# Shaping a helical minibinder against RlfB

The surface this binder covers on RlfB, a bacterial protein, combines a patch of β-strands, part of a helix and neighbouring loops. It is rich in arginine and lysine, with some nonpolar side chains among them. The 90-residue binder meets it mainly with its third and fourth helices.

Target sequence: MTLPPFLNLPDEAAYRAHFNANFVHAEVTTHHGIRVHFKEADFGHAFFESTQRNGVKDQFSADRSQRMDWILHTINDANADWYKGWIRRTKTYDSTRSVAVACGDFVVVLRFHARRDGQLAANFMTCYFADNSIGKIRQSPAWALEECRTALGV

Starting binder sequence: MLLKEYAKKIKFSSASERDVFAKIVGELIADVYKLFKEAGYDPKELMFYAEDYMDERFDNLARKSGISEEKIDKMYDAAVEIIEEVIKNL

Modelled complex:
């Protein structure tokens, strides 16, 4: 699948409206058919960047936002690479938390959960262009759908 | 007070590091109270939200700051303890 062109909108409000319309208020799924939920609050995290080397995201980033539609392409690309998440507290890899989906250097981070009806679903956590960190992500164990289902009892 | 007590256990390299930790955890505590009072989240739902929040925020801090992974891990563990206590006492 070819990555979409950069999204070129005039300002933060336009990018926020695009996110709300196409992700928060839309039915988004992975190529597995797994529903991915997005929240309005995700915008202020995923599309802002730190102006200081302290990790506090305090400035809107058009650079991050221009790749917004890459989220959908990445989770729908059957050839994208899926990796287990690292759990800091247990120092183990996990099939359900902080799962990374990589298409080239672009990363989408998801958390999986079981719905009451027994279906697998995911929450969007963030996305970013990994640059120098992609190698560390790609050294993580491969994520597998059936391991994820087993971990959640679905 | 609880936040200040737990923050003392962390050997911060600077006031800026301490302030970032306090900001992350303080905002999370505010969100937890809001979700409890306004959206009716139960303790399991609150903990699920909190884990997502902490996982992403501390991973972002690890990627974007000069703070060592060891110290990030200690901050994360402290944040977990604080949030578990907050939820327990709702």
């Amino acid at each position: 699948m070819t990555l979409p062109p950069f999204l070129n909108l005039p300002d933060e409000a336009a990018y926020r409206a695009h996110f709300n319309a196409n992700f928060v208020h839309a039915e988004v799924t992975t190529h597995h058919g797994i529903r991915v939920h997005f929240k309005e609050a995700d915008f202020g995290h995923a599309f802002f960047e730190s102006t200081q080397r302290n990790g506090v995201k305090d400035q809107f980033s058009a650079d991050r936002s221009q790749r917004m539609d890459w989220i959908l392409h990445t989770i729908n690309d059957a050839n994208a690479d899926w990796y287990k998440g690292w759990i800091r507290r247990t120092k183990t890899y996990d099939s359900t938390r902080s799962v990374a989906v990589a298409c080239g250097d672009f990363v989408v981070v998801l958390r999986f959960h079981a719905r009451r009806d027994g279906q697998l679903a995911a929450n969007f956590m963030t996305c970013y262009f990994a640059d120098n960190s992609i190698g560390k992500i790609r050294q993580s164990p491969a994520w597998a759908l059936e391991e994820c289902r087993t971990a959640l009892g679905v | 007070m609880l936040l200040k007590e737990y923050a003392k256990k962390i050997k911060f390299s600077s006031a800026s590091e301490r302030d970032v930790f306090a900001k992350i955890v303080g905002e999370l505590i505010a969100d937890v109270y809001k979700l409890f009072k306004e959206a009716g989240y139960d303790p399991k739902e609150l903990m699920f939200y909190a884990e997502d929040y902490m996982d992403e925020r501390f991973d972002n801090l690890a990627r974007k700051s000069g703070i060592s992974e060891e110290k990030i891990d200690k901050m994360y563990d402290a944040a977990v303890e604080i949030i578990e206590e907050v939820i327990k006492n709702l």

All structures and binding changes described here are computed, and none has been measured in the lab. Each variant mutates the working design, meaning the best binder so far, and is compared with it.

## The rim and the target's loops

The predicted affinity of the Glu27Asn variant comes out about even with the working design. Neither the glutamate nor the shorter, neutral asparagine holds a steady contact with the target from this spot on helix 2, so there is probably little to gain or lose. Glu27 stays.

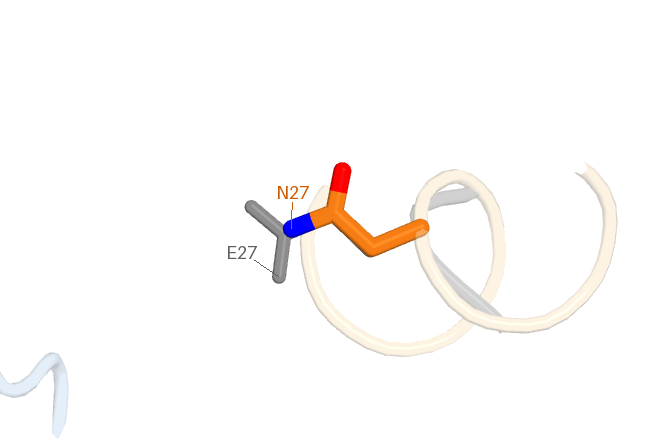
Glu27Asn, with no target residue near enough to draw; close-ups show the old side chain in gray, the new one in orange and target residues in blue. Dashes in these pictures mark polar contacts in a single prediction; the text follows the consensus of the predictions, so the two can differ.

If Tyr76Phe is made, binding is likely to be poorer. The binder's Tyr76, on helix 4, rests against target Arg88 and hydrogen-bonds to target Arg97. Phenylalanine keeps the ring but lacks the hydroxyl, and the variant has no reliable bound pose. The hydrogen bond may matter in this arrangement of the complex, and the working design keeps its tyrosine.

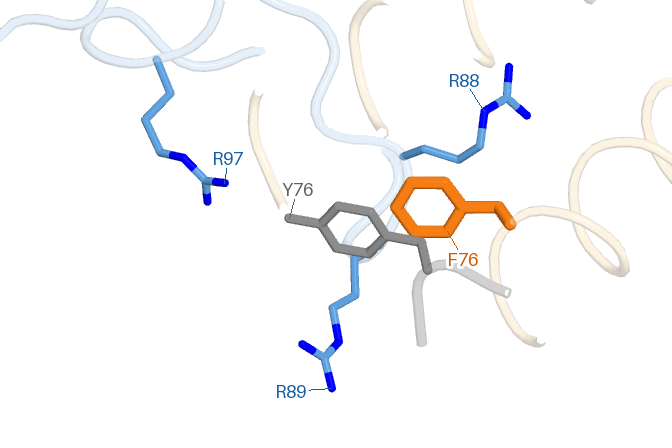
Tyr76Phe beside target Arg88, Arg89 and Arg97.

With Leu61Lys, the binder is predicted to underperform the working design by a wide margin. Leu61, on helix 3, lies against Asn54 in a target loop, and with lysine the binder cannot be placed with confidence. Trading a compact nonpolar group for a flexible positive one plausibly spoils that fit, especially near target Arg53 and Lys57. The mutation is dropped.

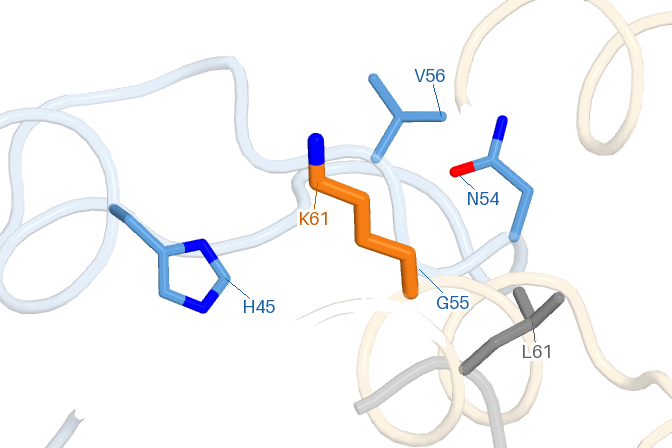
Leu61Lys, laid onto the earlier design's pose, with target His45, Asn54, Gly55 and Val56.

## Charged side chains along helix 3

Compared with the working design, the binder carrying Glu51Asp + Glu56Gln shows a predicted loss of affinity. Its Glu51 forms a salt bridge with target Arg111 and leans on target Arg97. Its Glu56 hydrogen-bonds to target His45 and also touches target Met125 and Thr126. One mutation shortens an acid and the other removes a charge, leaving the pose uncertain. Either or both could be responsible, and neither is kept.

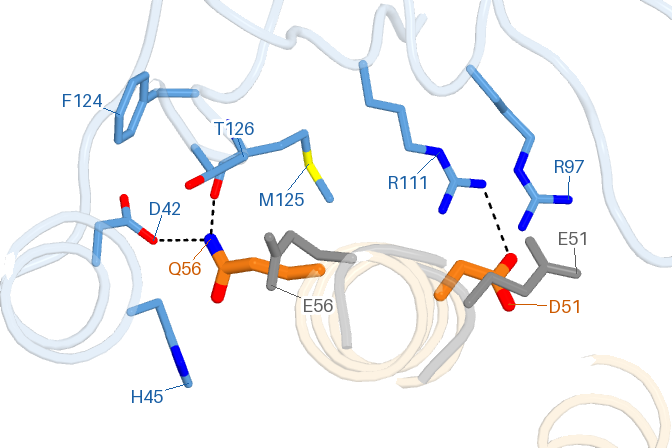
Glu51Asp + Glu56Gln among target Asp42, His45, Arg97, Arg111, Phe124, Met125 and Thr126.

Carrying Arg57Lys + Arg63Glu, the binder is expected to be impaired in binding. The original arginines lie against target His45 and Tyr128, respectively, and no convincing complex emerges without them. Arginine's flat guanidinium group can stack on rings in a way that lysine and glutamate cannot match. That may explain the loss, though the two mutations are not tested separately. Both arginines remain.

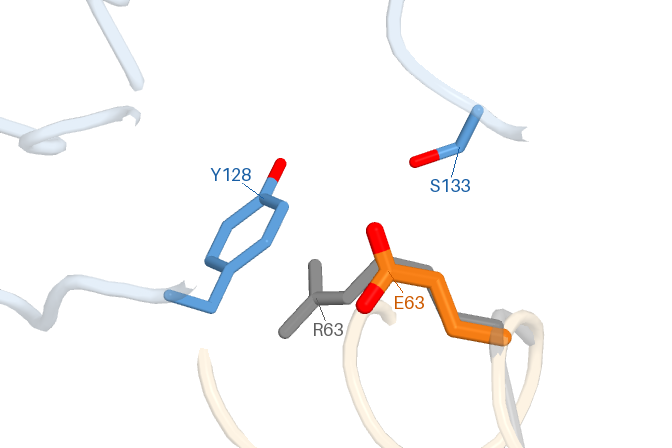
Arg63Glu, laid onto the earlier design's pose, with target Tyr128 and Ser133.

Applied to the working design, Asp52Val is predicted to disfavor binding. The binder's Asp52 presses against Arg111 on the target's strands and pairs with its charge, while the valine variant finds no dependable pose. A short, branched side chain probably gives up the salt bridge without reaching anything that could replace it. Valine is not adopted.

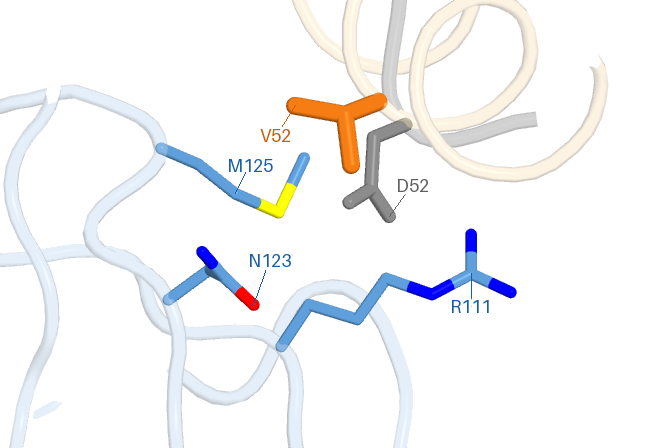
Asp52Val facing target Arg111, Asn123 and Met125.

## The flanks and the strand surface

The computed affinity of the Leu35Tyr variant comes out level with the working design. Neither side chain makes lasting contact with the target from this position on helix 2, so the larger ring apparently has nothing to engage. Leu35 stays.

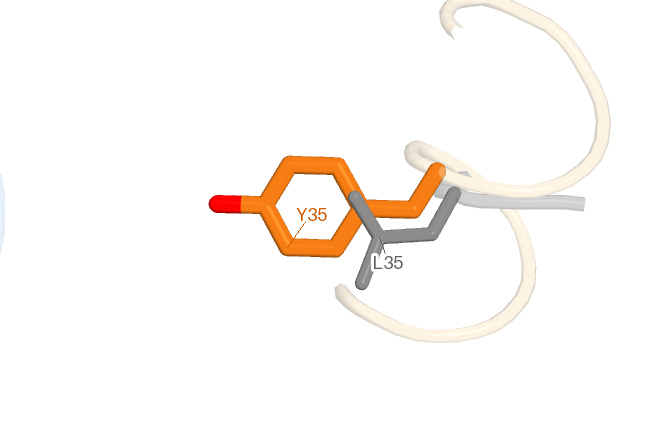
Leu35Tyr, with no target residue close enough to be drawn.

With Phe48Glu in place, binding is likely to be comparable. The binder's Phe48, on helix 3, covers target Arg111 and His113, whereas glutamate only grazes Arg111. Elsewhere, the salt bridge from binder Glu69 to target Lys136 disappears. The ring seems dispensable despite its contacts, and an acid placed near an arginine does not necessarily pair with it. The working design is unchanged.

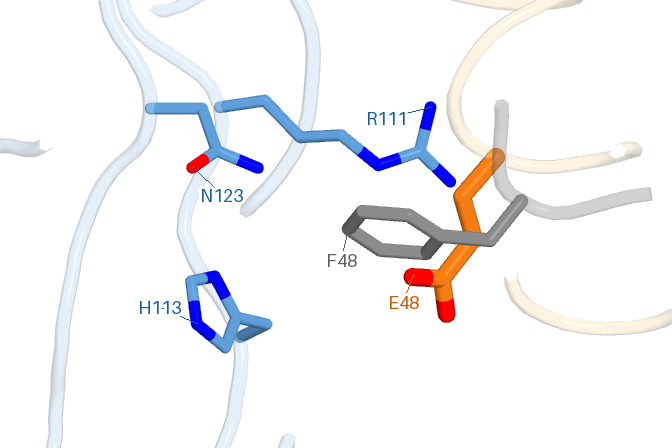
Phe48Glu near target Arg111, His113 and Asn123.

The Ile72Phe binder is predicted to fall far short of the working design. Ile72, on helix 4, sits against target Arg88, which also forms salt bridges with binder Asp59, Glu69 and Asp73. The phenylalanine variant cannot be docked reliably. A bulky ring may crowd the arginine out of this acidic cradle or upset the binder's own helix packing, and isoleucine is retained.

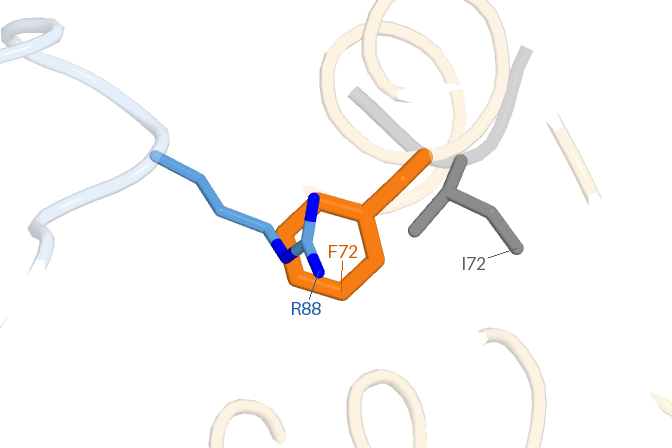
Ile72Phe, laid onto the earlier design's pose, next to target Arg88.

Against the working design, Asp52Tyr + Glu56Thr shows essentially no change in predicted affinity. The pose, however, is different. Binder residue 52 gives up its salt bridge with target Arg111 and lays its new ring on target Val109 and Thr126. The binder's Thr56 keeps none of the glutamate's steady contacts. A gain at one position may offset a loss at the other, but the pair cannot establish that and is not carried forward.

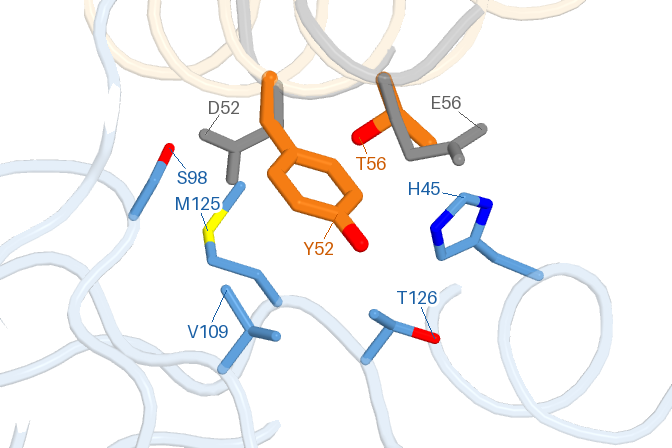
Asp52Tyr + Glu56Thr, with the old binder laid onto the new pose, among target His45, Ser98, Val109, Met125 and Thr126.

With Glu84His, the binder is expected to be impaired in binding. Glu84, near the end of helix 4, forms a salt bridge with target Arg89. Histidine is mostly uncharged and makes a poor substitute, which may be why the modelled pose becomes unreliable. Glu84 stays.

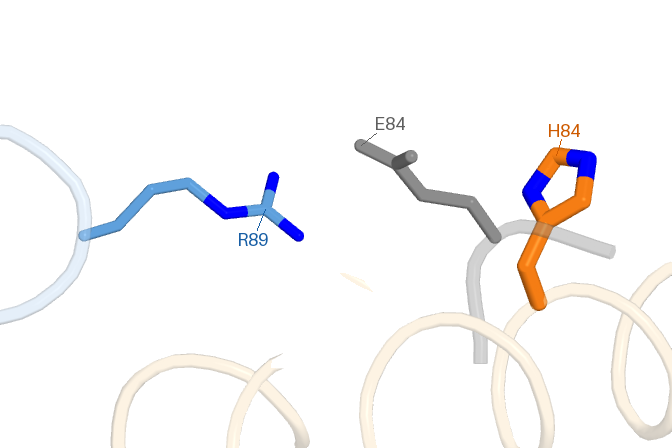
Glu84His beside target Arg89.

## The middle of helix 3 and the Arg88 loop

Introducing Asp52Phe is predicted to favor binding. In place of the aspartate's salt bridge with target Arg111, the ring settles onto target Ser98, Val109, Met125 and Thr126. The pose shifts as well. Binder Tyr41 reaches target Lys39, and binder Asp55 lies against target Arg88 and hydrogen-bonds to its backbone. Meanwhile, binder Glu51 lets go of target Arg97 and Arg111, and binder Lys23 leaves target Val56.

Burying this partly nonpolar patch appears to be worth more than the lost charge pairs. Tyrosine reaches the same area, while valine is presumably too short, so size and shape seem to count alongside hydrophobicity. This variant becomes the working design.

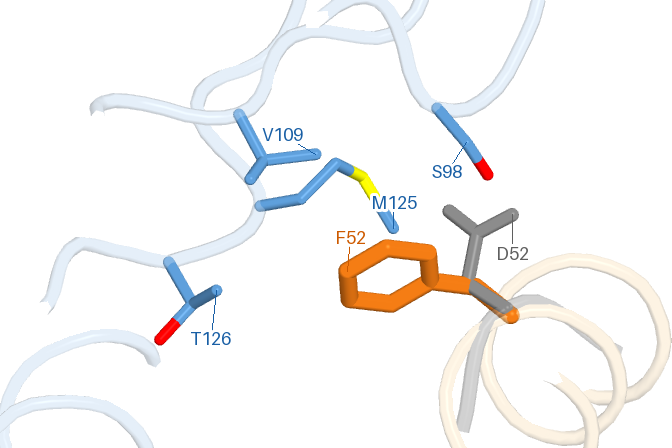
Asp52Phe, with the old binder laid onto the new pose, against target Ser98, Val109, Met125 and Thr126.

The predicted affinity of the Asp55Ser variant comes out ahead of this new working design. Serine only brushes target Arg88, giving up the aspartate's packing and its hydrogen bond to the backbone. Farther away, binder Glu38 takes over from binder Tyr41 against target Lys39, and also touches target Glu40 and hydrogen-bonds to its backbone. The local contacts do not explain the gain, though a smaller, neutral residue may let the binder settle better overall. Ser55 is carried forward.

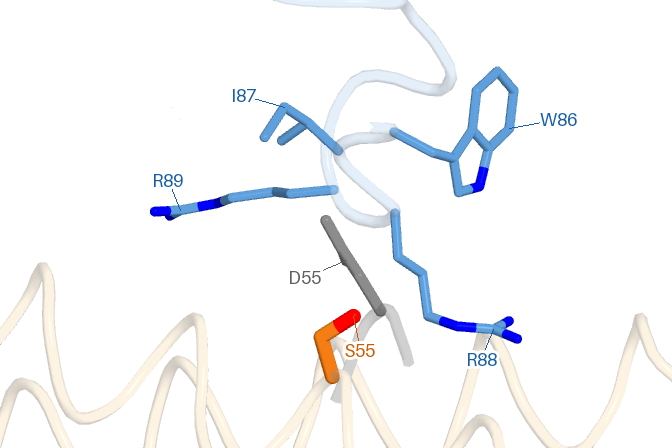
Asp55Ser beside target Trp86, Ile87, Arg88 and Arg89.

If Glu56Asp is made, binding is likely to be much poorer. In the current pose, binder Glu56 forms a salt bridge with target Lys57, and the aspartate variant has no trustworthy pose. The charge is the same, so the missing methylene group may leave the acid short of its partner and badly placed. Since threonine is tolerated alongside Tyr52 in a different pose, this demand probably depends on context. Glu56 is kept.

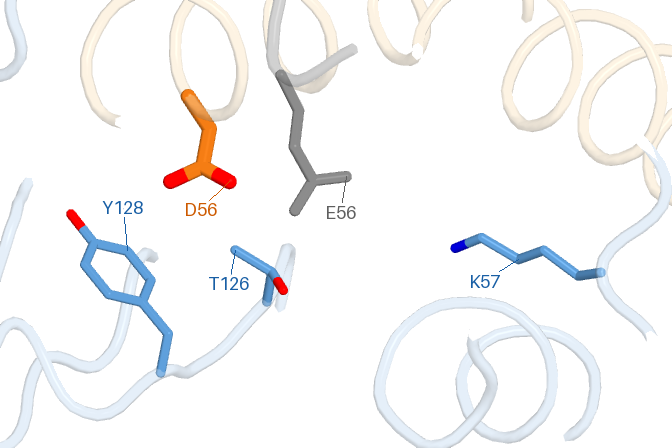
Glu56Asp near target Lys57, Thr126 and Tyr128.

With Phe48Gly + Tyr76Phe, the binder is predicted to outperform the working design. Binder Phe48 has been resting on target Arg97 and Arg111, and glycine makes only glancing contact with target Arg111 and Met125. The ring at binder position 76 lies against target Arg88 and Arg89 both before and after. Binder Glu45 switches its salt bridge from target Arg111 to Lys39, which binder Leu35 now touches too.

Tyr76 has already lost its hydrogen bond to target Arg97 by this stage, which may be why removing the hydroxyl is now acceptable. Less bulk at position 48 could also let the helix reseat. Neither mutation can be credited alone, and both enter the working design.

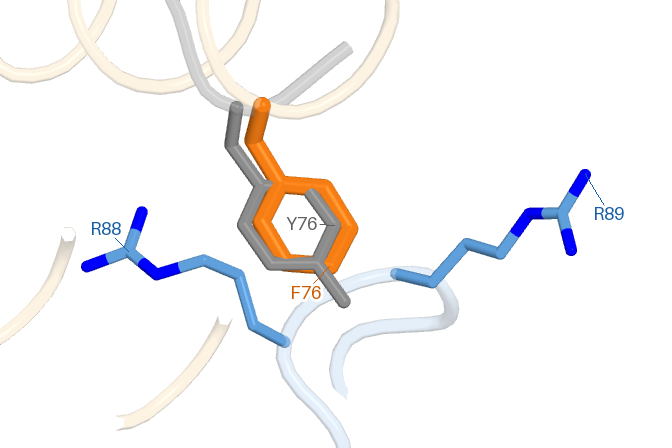
Tyr76Phe against target Arg88 and Arg89.

Compared with the working design, the binder carrying Asp59Ser shows a computed loss of affinity. Its salt bridge with target Arg88 becomes a hydrogen bond from a neutral side chain. Binder Tyr41 and Tyr53 gain contacts with target Lys39 and Met125, respectively, but binder Glu27, Leu35 and Glu38 stop packing against target Val56, Ala41 and Lys39. The weaker hold on Arg88 is a likely cause, and Asp59 stays.

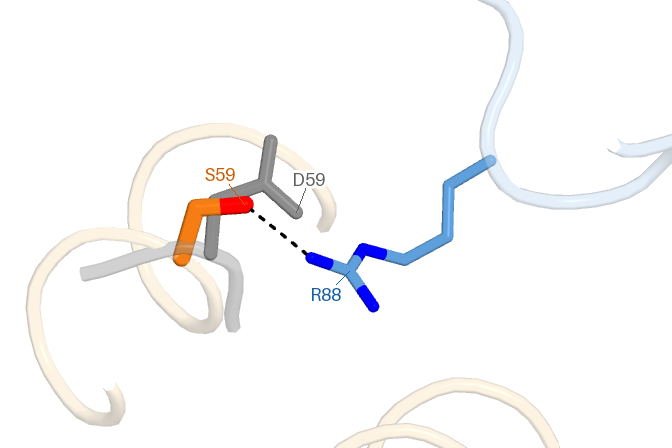
Asp59Ser beside target Arg88.

## The interface as a whole

The best design overall carries Phe48Gly + Asp52Phe + Asp55Ser + Tyr76Phe. It is predicted to bind far better than the starting binder, with a confidently modelled interface.

Final binder sequence: MLLKEYAKKIKFSSASERDVFAKIVGELIADVYKLFKEAGYDPKELMGYAEFYMSERFDNLARKSGISEEKIDKMFDAAVEIIEEVIKNL

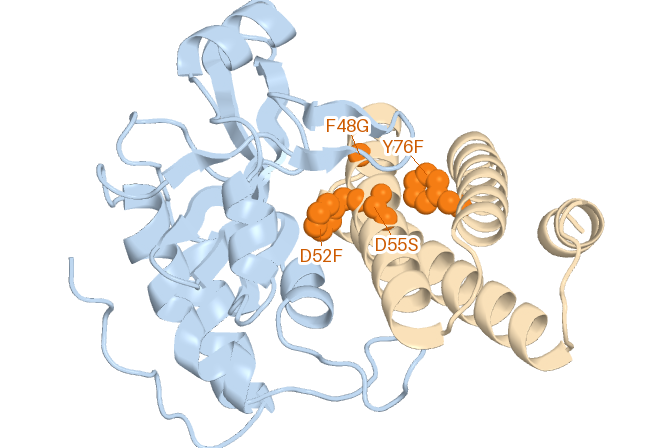
The final complex, with the target in pale blue, the binder in pale orange and side chains that differ from the start as orange spheres.

The predictions favor an aromatic anchor at binder position 52, best shown by phenylalanine, on the strand patch of target Ser98, Val109, Met125 and Thr126. They also favor acids facing the target's basic residues: Asp59, Glu69 and Asp73 around target Arg88, Glu84 at target Arg89, and Glu45 at target Lys39. A ring at binder position 76 rests on target Arg88 and Arg89. Binder Leu61 suits target Asn54, and binder Glu56, which ends up hydrogen-bonded to target His45, is best left at full length.

Small side chains suit binder positions 55 and, at least alongside Phe76, 48. Positions 27 and 35 are indifferent to the early mutations, although both touch the target in the final pose. The modelled results argue against valine at 52, aspartate at 56, lysine at 61, phenylalanine at 72, and removing the charge at 59 or 84. As position 76 suggests, each preference is worth rechecking once the pose moves.